The target is a BadM/Rrf2 family transcriptional regulator from Maribacter, and the sequence used may represent one domain of it. The binder was a helical minibinder of 70 residues.

Target sequence: MEMLSNASKYAINAVLFLALDAHKDRKIGVKEIAAGIDVPVAFLAKLLQNLSRKGVVSSTKGPNGGFYLTEENRLQKLLVVIDHIDGLSKLKECVLGLSSCNSEKPCPMHTLVQPLRKKFLYELSNNSISAFAEKVQKGETFLNY

Starting binder: DDDWEEFLKNNDELREFFDSDEFDEALRNGNPREMEELYREALEAAGLDLGDDEELLDDVIEAAFDYFFR

Backbone model:
Amino acid sequence: MEMLSNASKYAINAVLFLALDAHKDRKIGVKEIAAGIDVPVAFLAKLLQNLSRKGVVSSTKGPNGGFYLTEENRLQKLLVVIDHIDGLSKLKECVLGLSSCNSEKPCPMHTLVQPLRKKFLYELSNNSISAFAEKVQKGETFLNY
Amino acid sequence: DDDWEEFLKNNDELREFFDSDEFDEALRNGNPREMEELYREALEAAGLDLGDDEELLDDVIEAAFDYFFR
Repeated sequence: MEMLSNASKYAINAVLFLALDAHKDRKIGVKEIAAGIDVPVAFLAKLLQNLSRKGVVSSTKGPNGGFYLTEENRLQKLLVVIDHIDGLSKLKECVLGLSSCNSEKPCPMHTLVQPLRKKFLYELSNNSISAFAEKVQKGETFLNY
Repeated sequence: DDDWEEFLKNNDELREFFDSDEFDEALRNGNPREMEELYREALEAAGLDLGDDEELLDDVIEAAFDYFFR
């Protein structure tokens, strides 16, 4: 059972890493990010390219270039990052895979799973990249790779 | 690292391949080894001898994205 794809997991890790360490005055290249979050360069490079094209992260080309987050990037909700990678349909699917499962005709697991999903989606839609990063900066949560 | 610009300039067709549907699919599959093999295949076909040198592969990938993309 998988709430997030591997691509979304890597995307969240990369975005939070950049939120902690990268700004327009301190851009970070793909090799340094990859080492920091323990993700192969090949995968991360393509992932960051896609995130940049969708406006999730910012980048500058050239020898003094790299990836970073603007203040506007940092204010994006974490759910937006997931949506750009996976879309939201995976987070709404029946846990048993039944296409007709909903609140009117629930599967046996629906009443257990749906409240957990609603809380997960609520937190992701109401908390920005910067909000999650601030908790890490304060030592309240951790990115231990 | 800085010398990769001449290699990439002489192999501009790599730009289109690195931005192809195969790479998007590998990303969606979430398998870093699939992605690495796509880069390796393309670079070796273009004449680069990567062998087992993972640092060289990483350097070339970073240079390619700096040169072709952002």

The site centred on the target helix carrying V41, A42, F43, A45, K46, L47, Q49, N50 and R53, a mixture of nonpolar patches and basic or polar side chains. Around it lay Y10, P40, the V30–K31 pair and a strand-and-loop region containing K61. All structures and binding outcomes described here were computed, and none was measured. Substitutions always refer to the binder, and the residues they touch belong to the target.

## Round 1: position 32

The first substitution was P to L at position 32, in the binder's fourth helix, where the proline rested against target Y10, P40 and F43. Predicted binding was stronger, and this became the running best.

L32 kept P40 and F43 but left Y10. Elsewhere, binder Y39 gained a hydrogen bond to the A42 backbone, and binder R70 reached S59 and the T60 backbone. A larger, more flexible hydrocarbon probably fitted this nonpolar patch better.

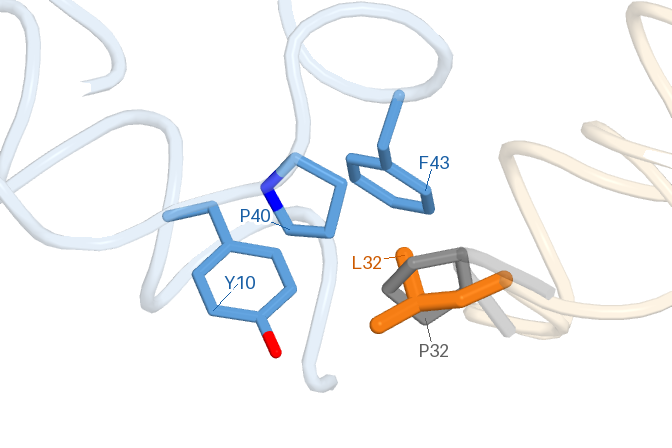
P to L at position 32 beside target Y10, P40 and F43, with the old side chain gray, the new one orange and target residues blue. The close-ups each come from a single predicted structure, whose polar contacts are dashed; the text follows the consensus of the predictions, so the two can differ.

## Round 2: positions 32 and 65

L to P at position 32 was paired with F to Y at position 65, in the fifth helix. The leucine had touched P40 and F43, and the phenylalanine A45, K46 and Q49. Computed binding went down, so neither was kept.

P32 regained Y10 and Y65 kept the same neighbours, but hydrogen bonds to target A42, K61 and G62 disappeared. Undoing the leucine could explain the decline, leaving the tyrosine's effect unknown.

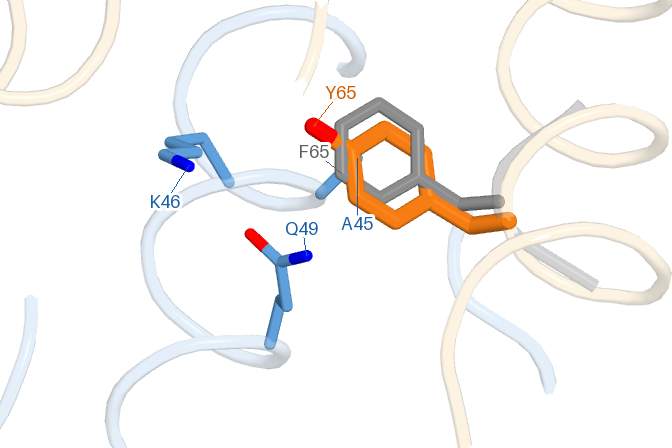
F to Y at position 65, with target A45, K46 and Q49.

## Round 3: positions 39 and 65

Y to I at position 39 came with F to Q at position 65. Y39, in the fourth helix, lay against A42 and bonded to its backbone, while F65 covered A45, K46 and Q49. The variant scored far below the running best and was dropped.

It could not be placed reliably on the target. Removing both rings may have stripped too much packing from the central helix, though neither substitution can be blamed individually.

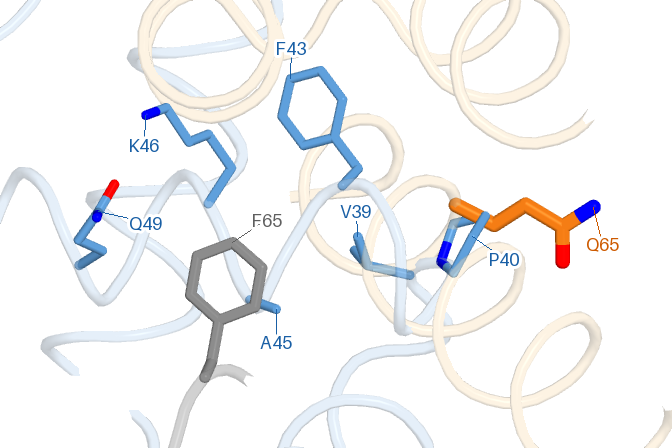
F to Q at position 65, with the variant laid onto the earlier pose near target P40, F43, A45, K46 and Q49.

## Round 4: position 19

Next came D to A at position 19, in the second helix. The aspartate formed salt bridges with K46 and R53 and a hydrogen bond to Q49. Predicted binding was much weaker, and D19 stayed.

No dependable binding mode emerged. A methyl group can neither pair with charges nor hydrogen-bond, so this polar corner of the site probably lost an anchor.

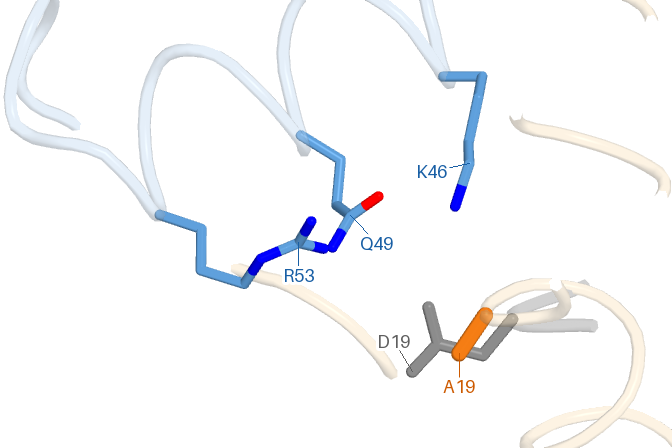
D to A at position 19, with target K46, Q49 and R53.

## Round 5: position 28

R to K at position 28 altered a third-helix residue with no consistent target contact. Predicted binding was essentially unchanged, and the arginine was retained.

K28 only grazed I85. Exchanging similar positive charges at the rim presumably made little difference.

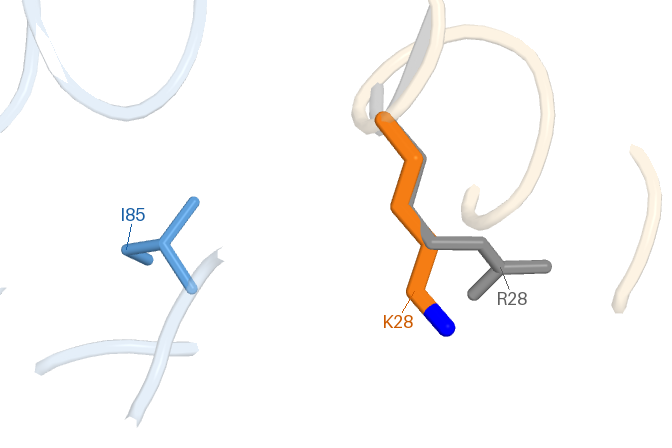
R to K at position 28, with target I85.

## Round 6: positions 39 and 60

This round combined Y to H at position 39 with V to A at position 60. Y39 contacted A42 through packing and a hydrogen bond, whereas V60, in the fifth helix, had no regular partner on the target. Computed binding went up, and both entered the running best.

H39 still lay against A42, without the hydrogen bond, and A60 remained outside the interface. Binder L32 picked up Y10 and binder F65 traded K46 for F67, while hydrogen bonds to target T60 and K61 were lost. The smaller residues may have let the helices settle differently, but this round could not divide the credit.

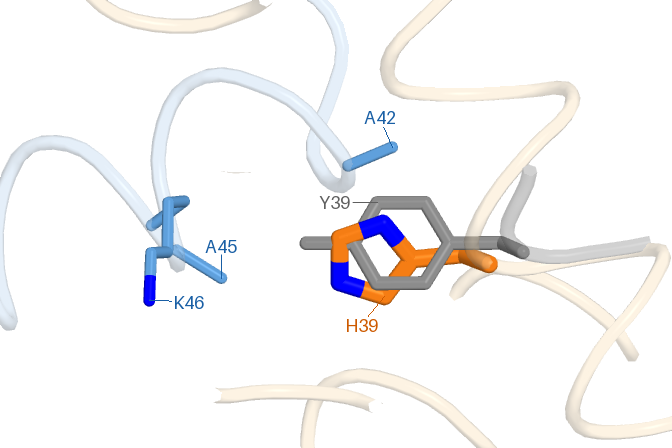
Y to H at position 39, with target A42, A45 and K46.

## Round 7: positions 24 and 58

D to Y at position 24 accompanied D to E at position 58. From the third helix D24 made a salt bridge with K46, and from the fifth D58 rested on V41. The pair was computed to be strongly unfavorable and was discarded.

The binder's placement became uncertain. Replacing a partner of K46 with a bulky neutral ring is a plausible cause, although the longer acid beside V41 could also have contributed.

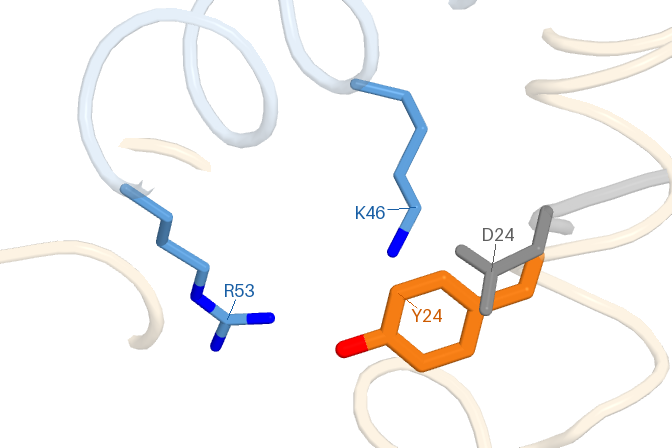
D to Y at position 24, with the variant laid onto the earlier pose beside target K46 and R53.

## Round 8: positions 23 and 27

The substitutions were F to W at position 23 and L to W at position 27, both in the third helix. F23 leaned on K46, and L27 nestled among F43, K46, L47 and N50. Predicted binding was sharply reduced, and the running best stood.

The prediction gave no trustworthy complex. Neighbouring tryptophans probably overfilled this closely packed region, though either alone might have been responsible.

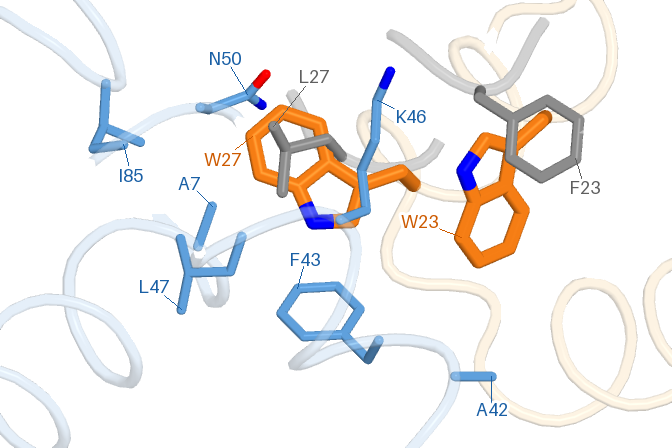
F to W at position 23 and L to W at position 27, with target residues including F43, K46, L47 and N50.

## Round 9: position 39

H to Y at position 39 restored the original residue while leaving A60 in place. The histidine had been in contact with A42. This version scored below the running best, so H39 remained.

Y39 recovered its hydrogen bond to the A42 backbone, and binder F65 and R70 regained K46 and T60. However, binder L27 lost N50, L32 lost Y10 and M35 lost A42. The comparison isolated a preference for histidine, perhaps because the smaller ring allowed its neighbours to pack more closely.

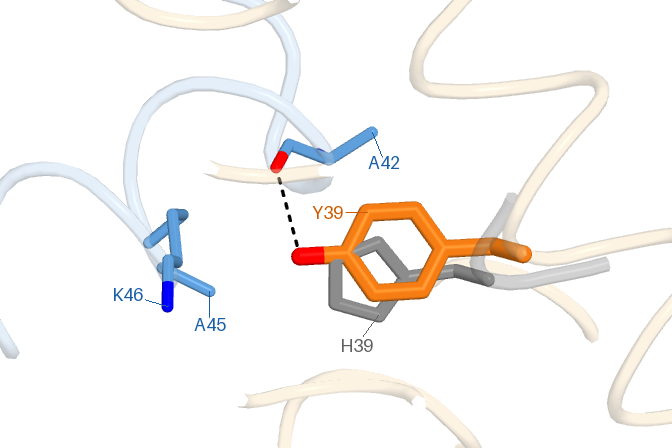
H to Y at position 39, with target A42, A45 and K46.

## Round 10: positions 19 and 69

D to K at position 19 was tried with F to S at position 69. D19 paired with K46 and R53, and F69, in the fifth helix, lay over Q49. Predicted binding was weaker, and both were rejected.

K19 made only a backbone hydrogen bond to R53, S69 had no lasting contact, and binder D24 lost its salt bridge to K46. Binder F18 and H39 found new contacts with Q49 and K46, respectively. Lost charge pairing and lost packing could both have mattered. The contacts do not explain why this charge reversal fared less badly than alanine had.

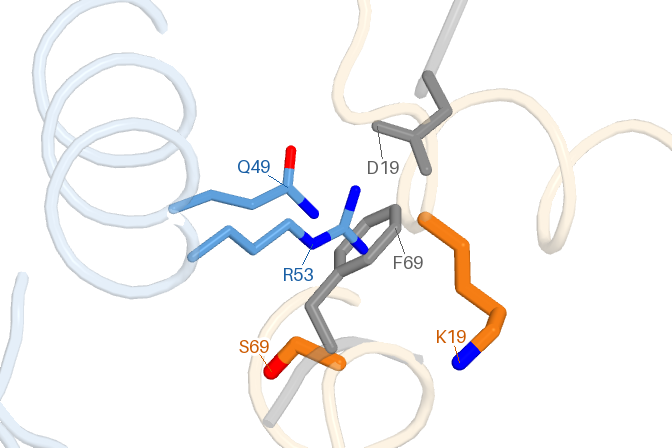
D to K at position 19 and F to S at position 69, with the old binder laid onto the new pose near target Q49 and R53.

## Round 11: positions 27 and 58

Here L to W at position 27 was joined by D to Y at position 58. L27 sat among F43, K46, L47 and N50, and D58 against V41. Computed binding fell steeply, and neither was carried forward.

No well-defined pose was found. Crowding at position 27 would fit both variants containing W27, but position 58 also grew, and neither change was tested alone.

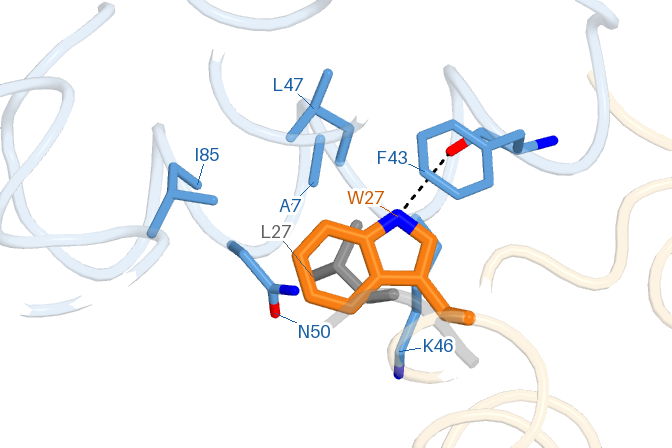
L to W at position 27, with target residues including F43, K46, L47 and N50.

## Round 12: position 32

L to Y at position 32 replaced the side chain touching Y10, P40 and F43. It was computed to be highly unfavorable, so the leucine stayed.

Y32 held P40 and F43 but lost Y10, while binder D19 gained a hydrogen bond to Q49. These small shifts hardly account for so large a drop. Since leucine outscored both proline and tyrosine, the patch may favor a flexible aliphatic group of intermediate size.

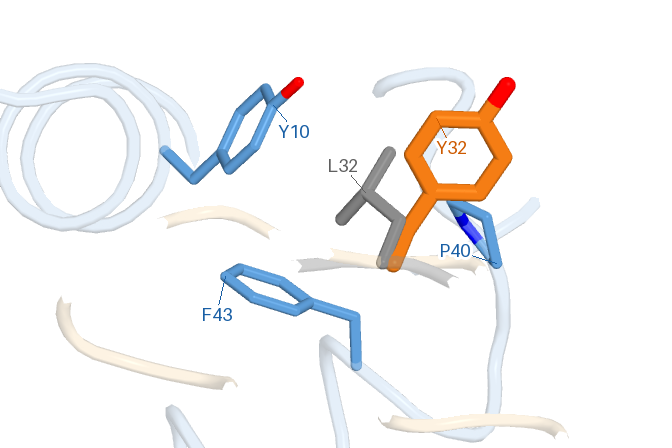
L to Y at position 32, with target Y10, P40 and F43.

## Round 13: position 31

N to D at position 31 changed a binder loop residue that just brushed F43. The variant scored about level with the running best and was not adopted.

D31 made the same marginal contact. The added charge probably lay too far out to matter.

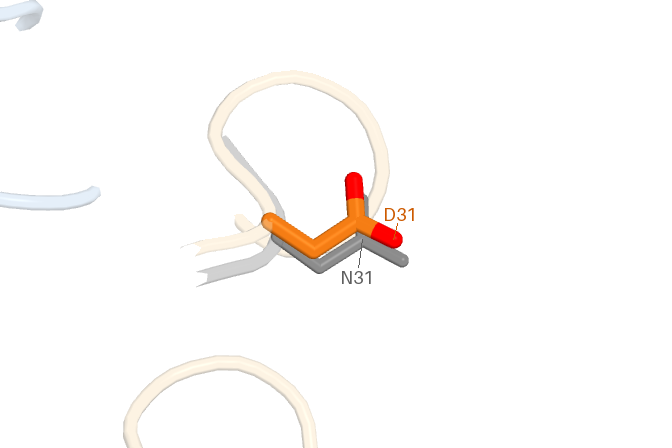
N to D at position 31, with no target residue close enough to be drawn.

## Round 14: position 27

L to D at position 27 exchanged the leucine lying against F43, K46, L47 and N50 for a short acid. Predicted binding was far weaker, and L27 was kept.

The model no longer settled on a reliable pose. Despite the nearby K46, a carboxylate would be costly to bury against F43 and L47, and it would remove hydrophobic packing.

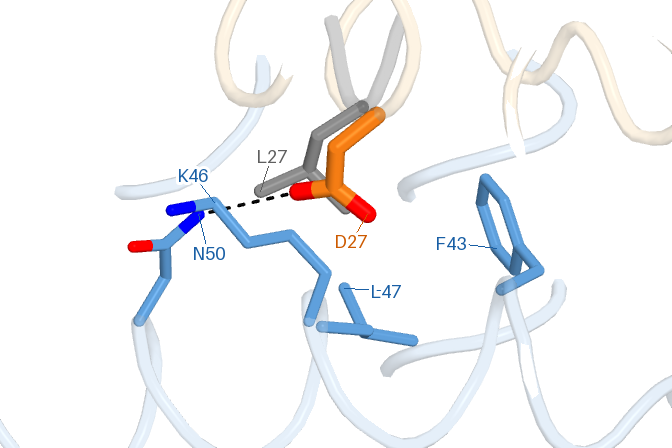
L to D at position 27, with target F43, K46, L47 and N50.

## Round 15: position 65

F to H at position 65 replaced a ring that by then touched target A45, Q49 and F67. Predicted binding was improved, giving a new running best.

H65 touched only A45, but hydrogen bonds formed elsewhere: binder D19 to Q49, E62 to the V30 backbone, and the backbone of Y67 to K61. A compact ring may have preserved packing while letting the surrounding polar groups approach. Polarity alone may not suffice, given the glutamine variant's poor score, although that carried a second change.

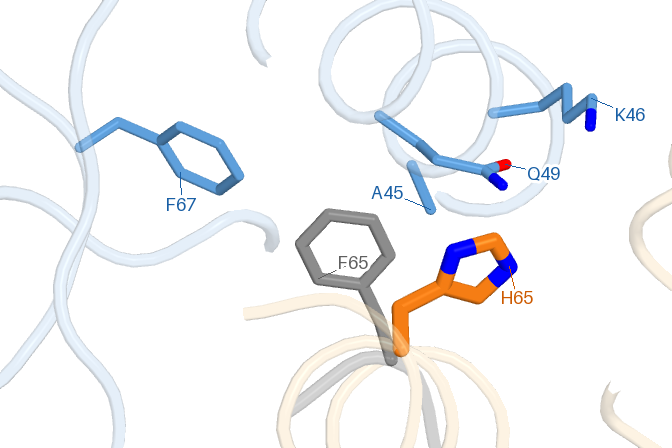
F to H at position 65, with target A45, K46, Q49 and F67.

## Round 16: position 36

E to Y at position 36 altered a fourth-helix residue in only glancing contact with A42. Computed binding went down heavily, and the substitution was set aside.

The variant had no convincing placement, which so faint a contact does not explain. The ring may have intruded near A42, or the lost negative charge may have mattered.

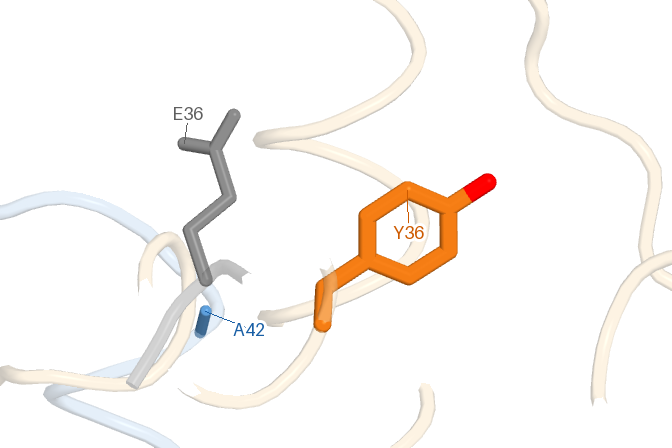
E to Y at position 36, with the variant laid onto the earlier pose beside target A42.

## Round 17: position 28

R to K at position 28 was tried in the updated binder, where the arginine skimmed A7, I85 and D86. Predicted binding hardly moved, and the running best stood.

K28 lightly touched A7 alone, and binder R70 lost its hydrogen bond to the T60 backbone. These peripheral contacts apparently counted for little.

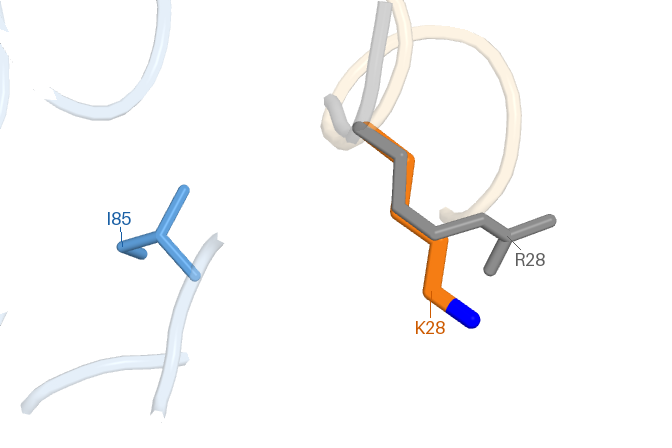
R to K at position 28, with target I85.

## Round 18: positions 28 and 61

R to K at position 28 was combined with I to V at position 61. R28 lay at the fringe by A7, I85 and D86, while I61, in the fifth helix, rested on V41 and A42. The pair scored much the same as the running best and was not kept.

K28 grazed A7, and V61 retained only V41. Binder H65 gained K46, while E62 lost its bond to the V30 backbone and R70 lost G66. With the lysine neutral by itself, the shorter branched side chain appeared to be tolerated.

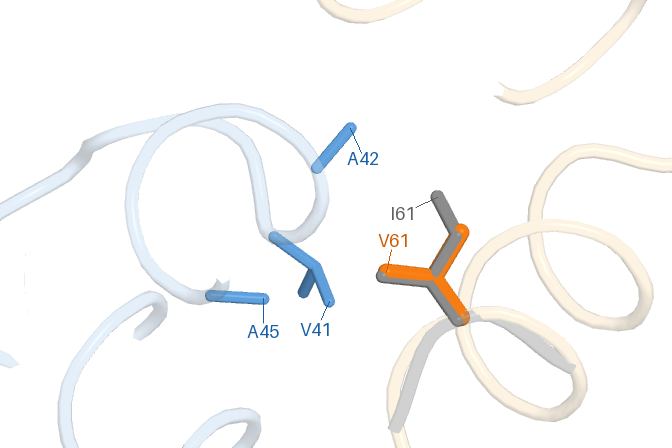
I to V at position 61, with target V41, A42 and A45.

## What the target wants

The overall best was the design from round 15, carrying L32, H39, A60 and H65. Its predicted binding was much stronger than that of the starting binder, and its interface was modelled with confidence.

Final binder: DDDWEEFLKNNDELREFFDSDEFDEALRNGNLREMEELHREALEAAGLDLGDDEELLDDAIEAAHDYFFR

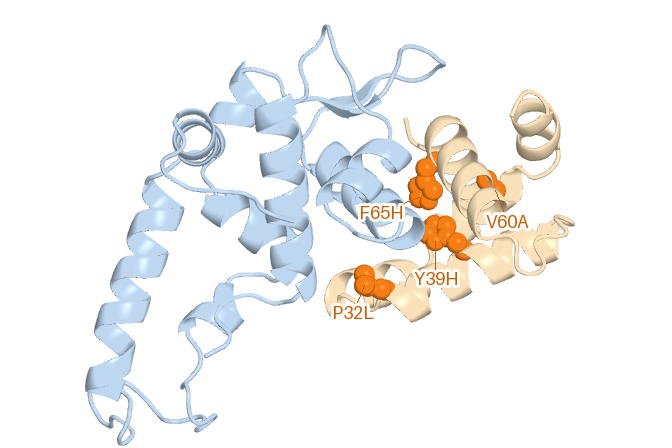
The final complex, with the target pale blue, the binder pale orange and side chains that differ from the start shown as orange spheres.

The predictions favor a binder that covers the target's nonpolar patch around P40, F43 and L47 with medium-sized aliphatic side chains, here leucines 27 and 32. Binder F23 and M35 extended that packing over K46 and A42. Acids suit the basic residues alongside: binder D19 paired with K46 and R53, and D24 with K46, though only position 19 was tested alone. Against the small target residues A42 and A45, the predictions favor compact rings, with histidine preferred to tyrosine at position 39 and to phenylalanine at position 65.

The binder's fifth helix and tail completed the interface. D59 and E62 engaged K31, D58 and I61 covered V41, F69 lay on Q49, and D66, Y67 and R70 met the target's strand-and-loop region. Their individual importance was not established. Conservative changes at binder positions 28, 31 and 61 made little predicted difference.

The predictions argue against burying an acid at position 27, removing the acid at position 19, or placing tyrosine at position 32 or 36. Large aromatics at positions 23, 24, 27 and 58 also warrant caution, although they were only tried in pairs of substitutions. Extra bulk or an added hydrogen bond did not guarantee stronger predicted binding, and the fit of neighbouring residues seemed to matter as much.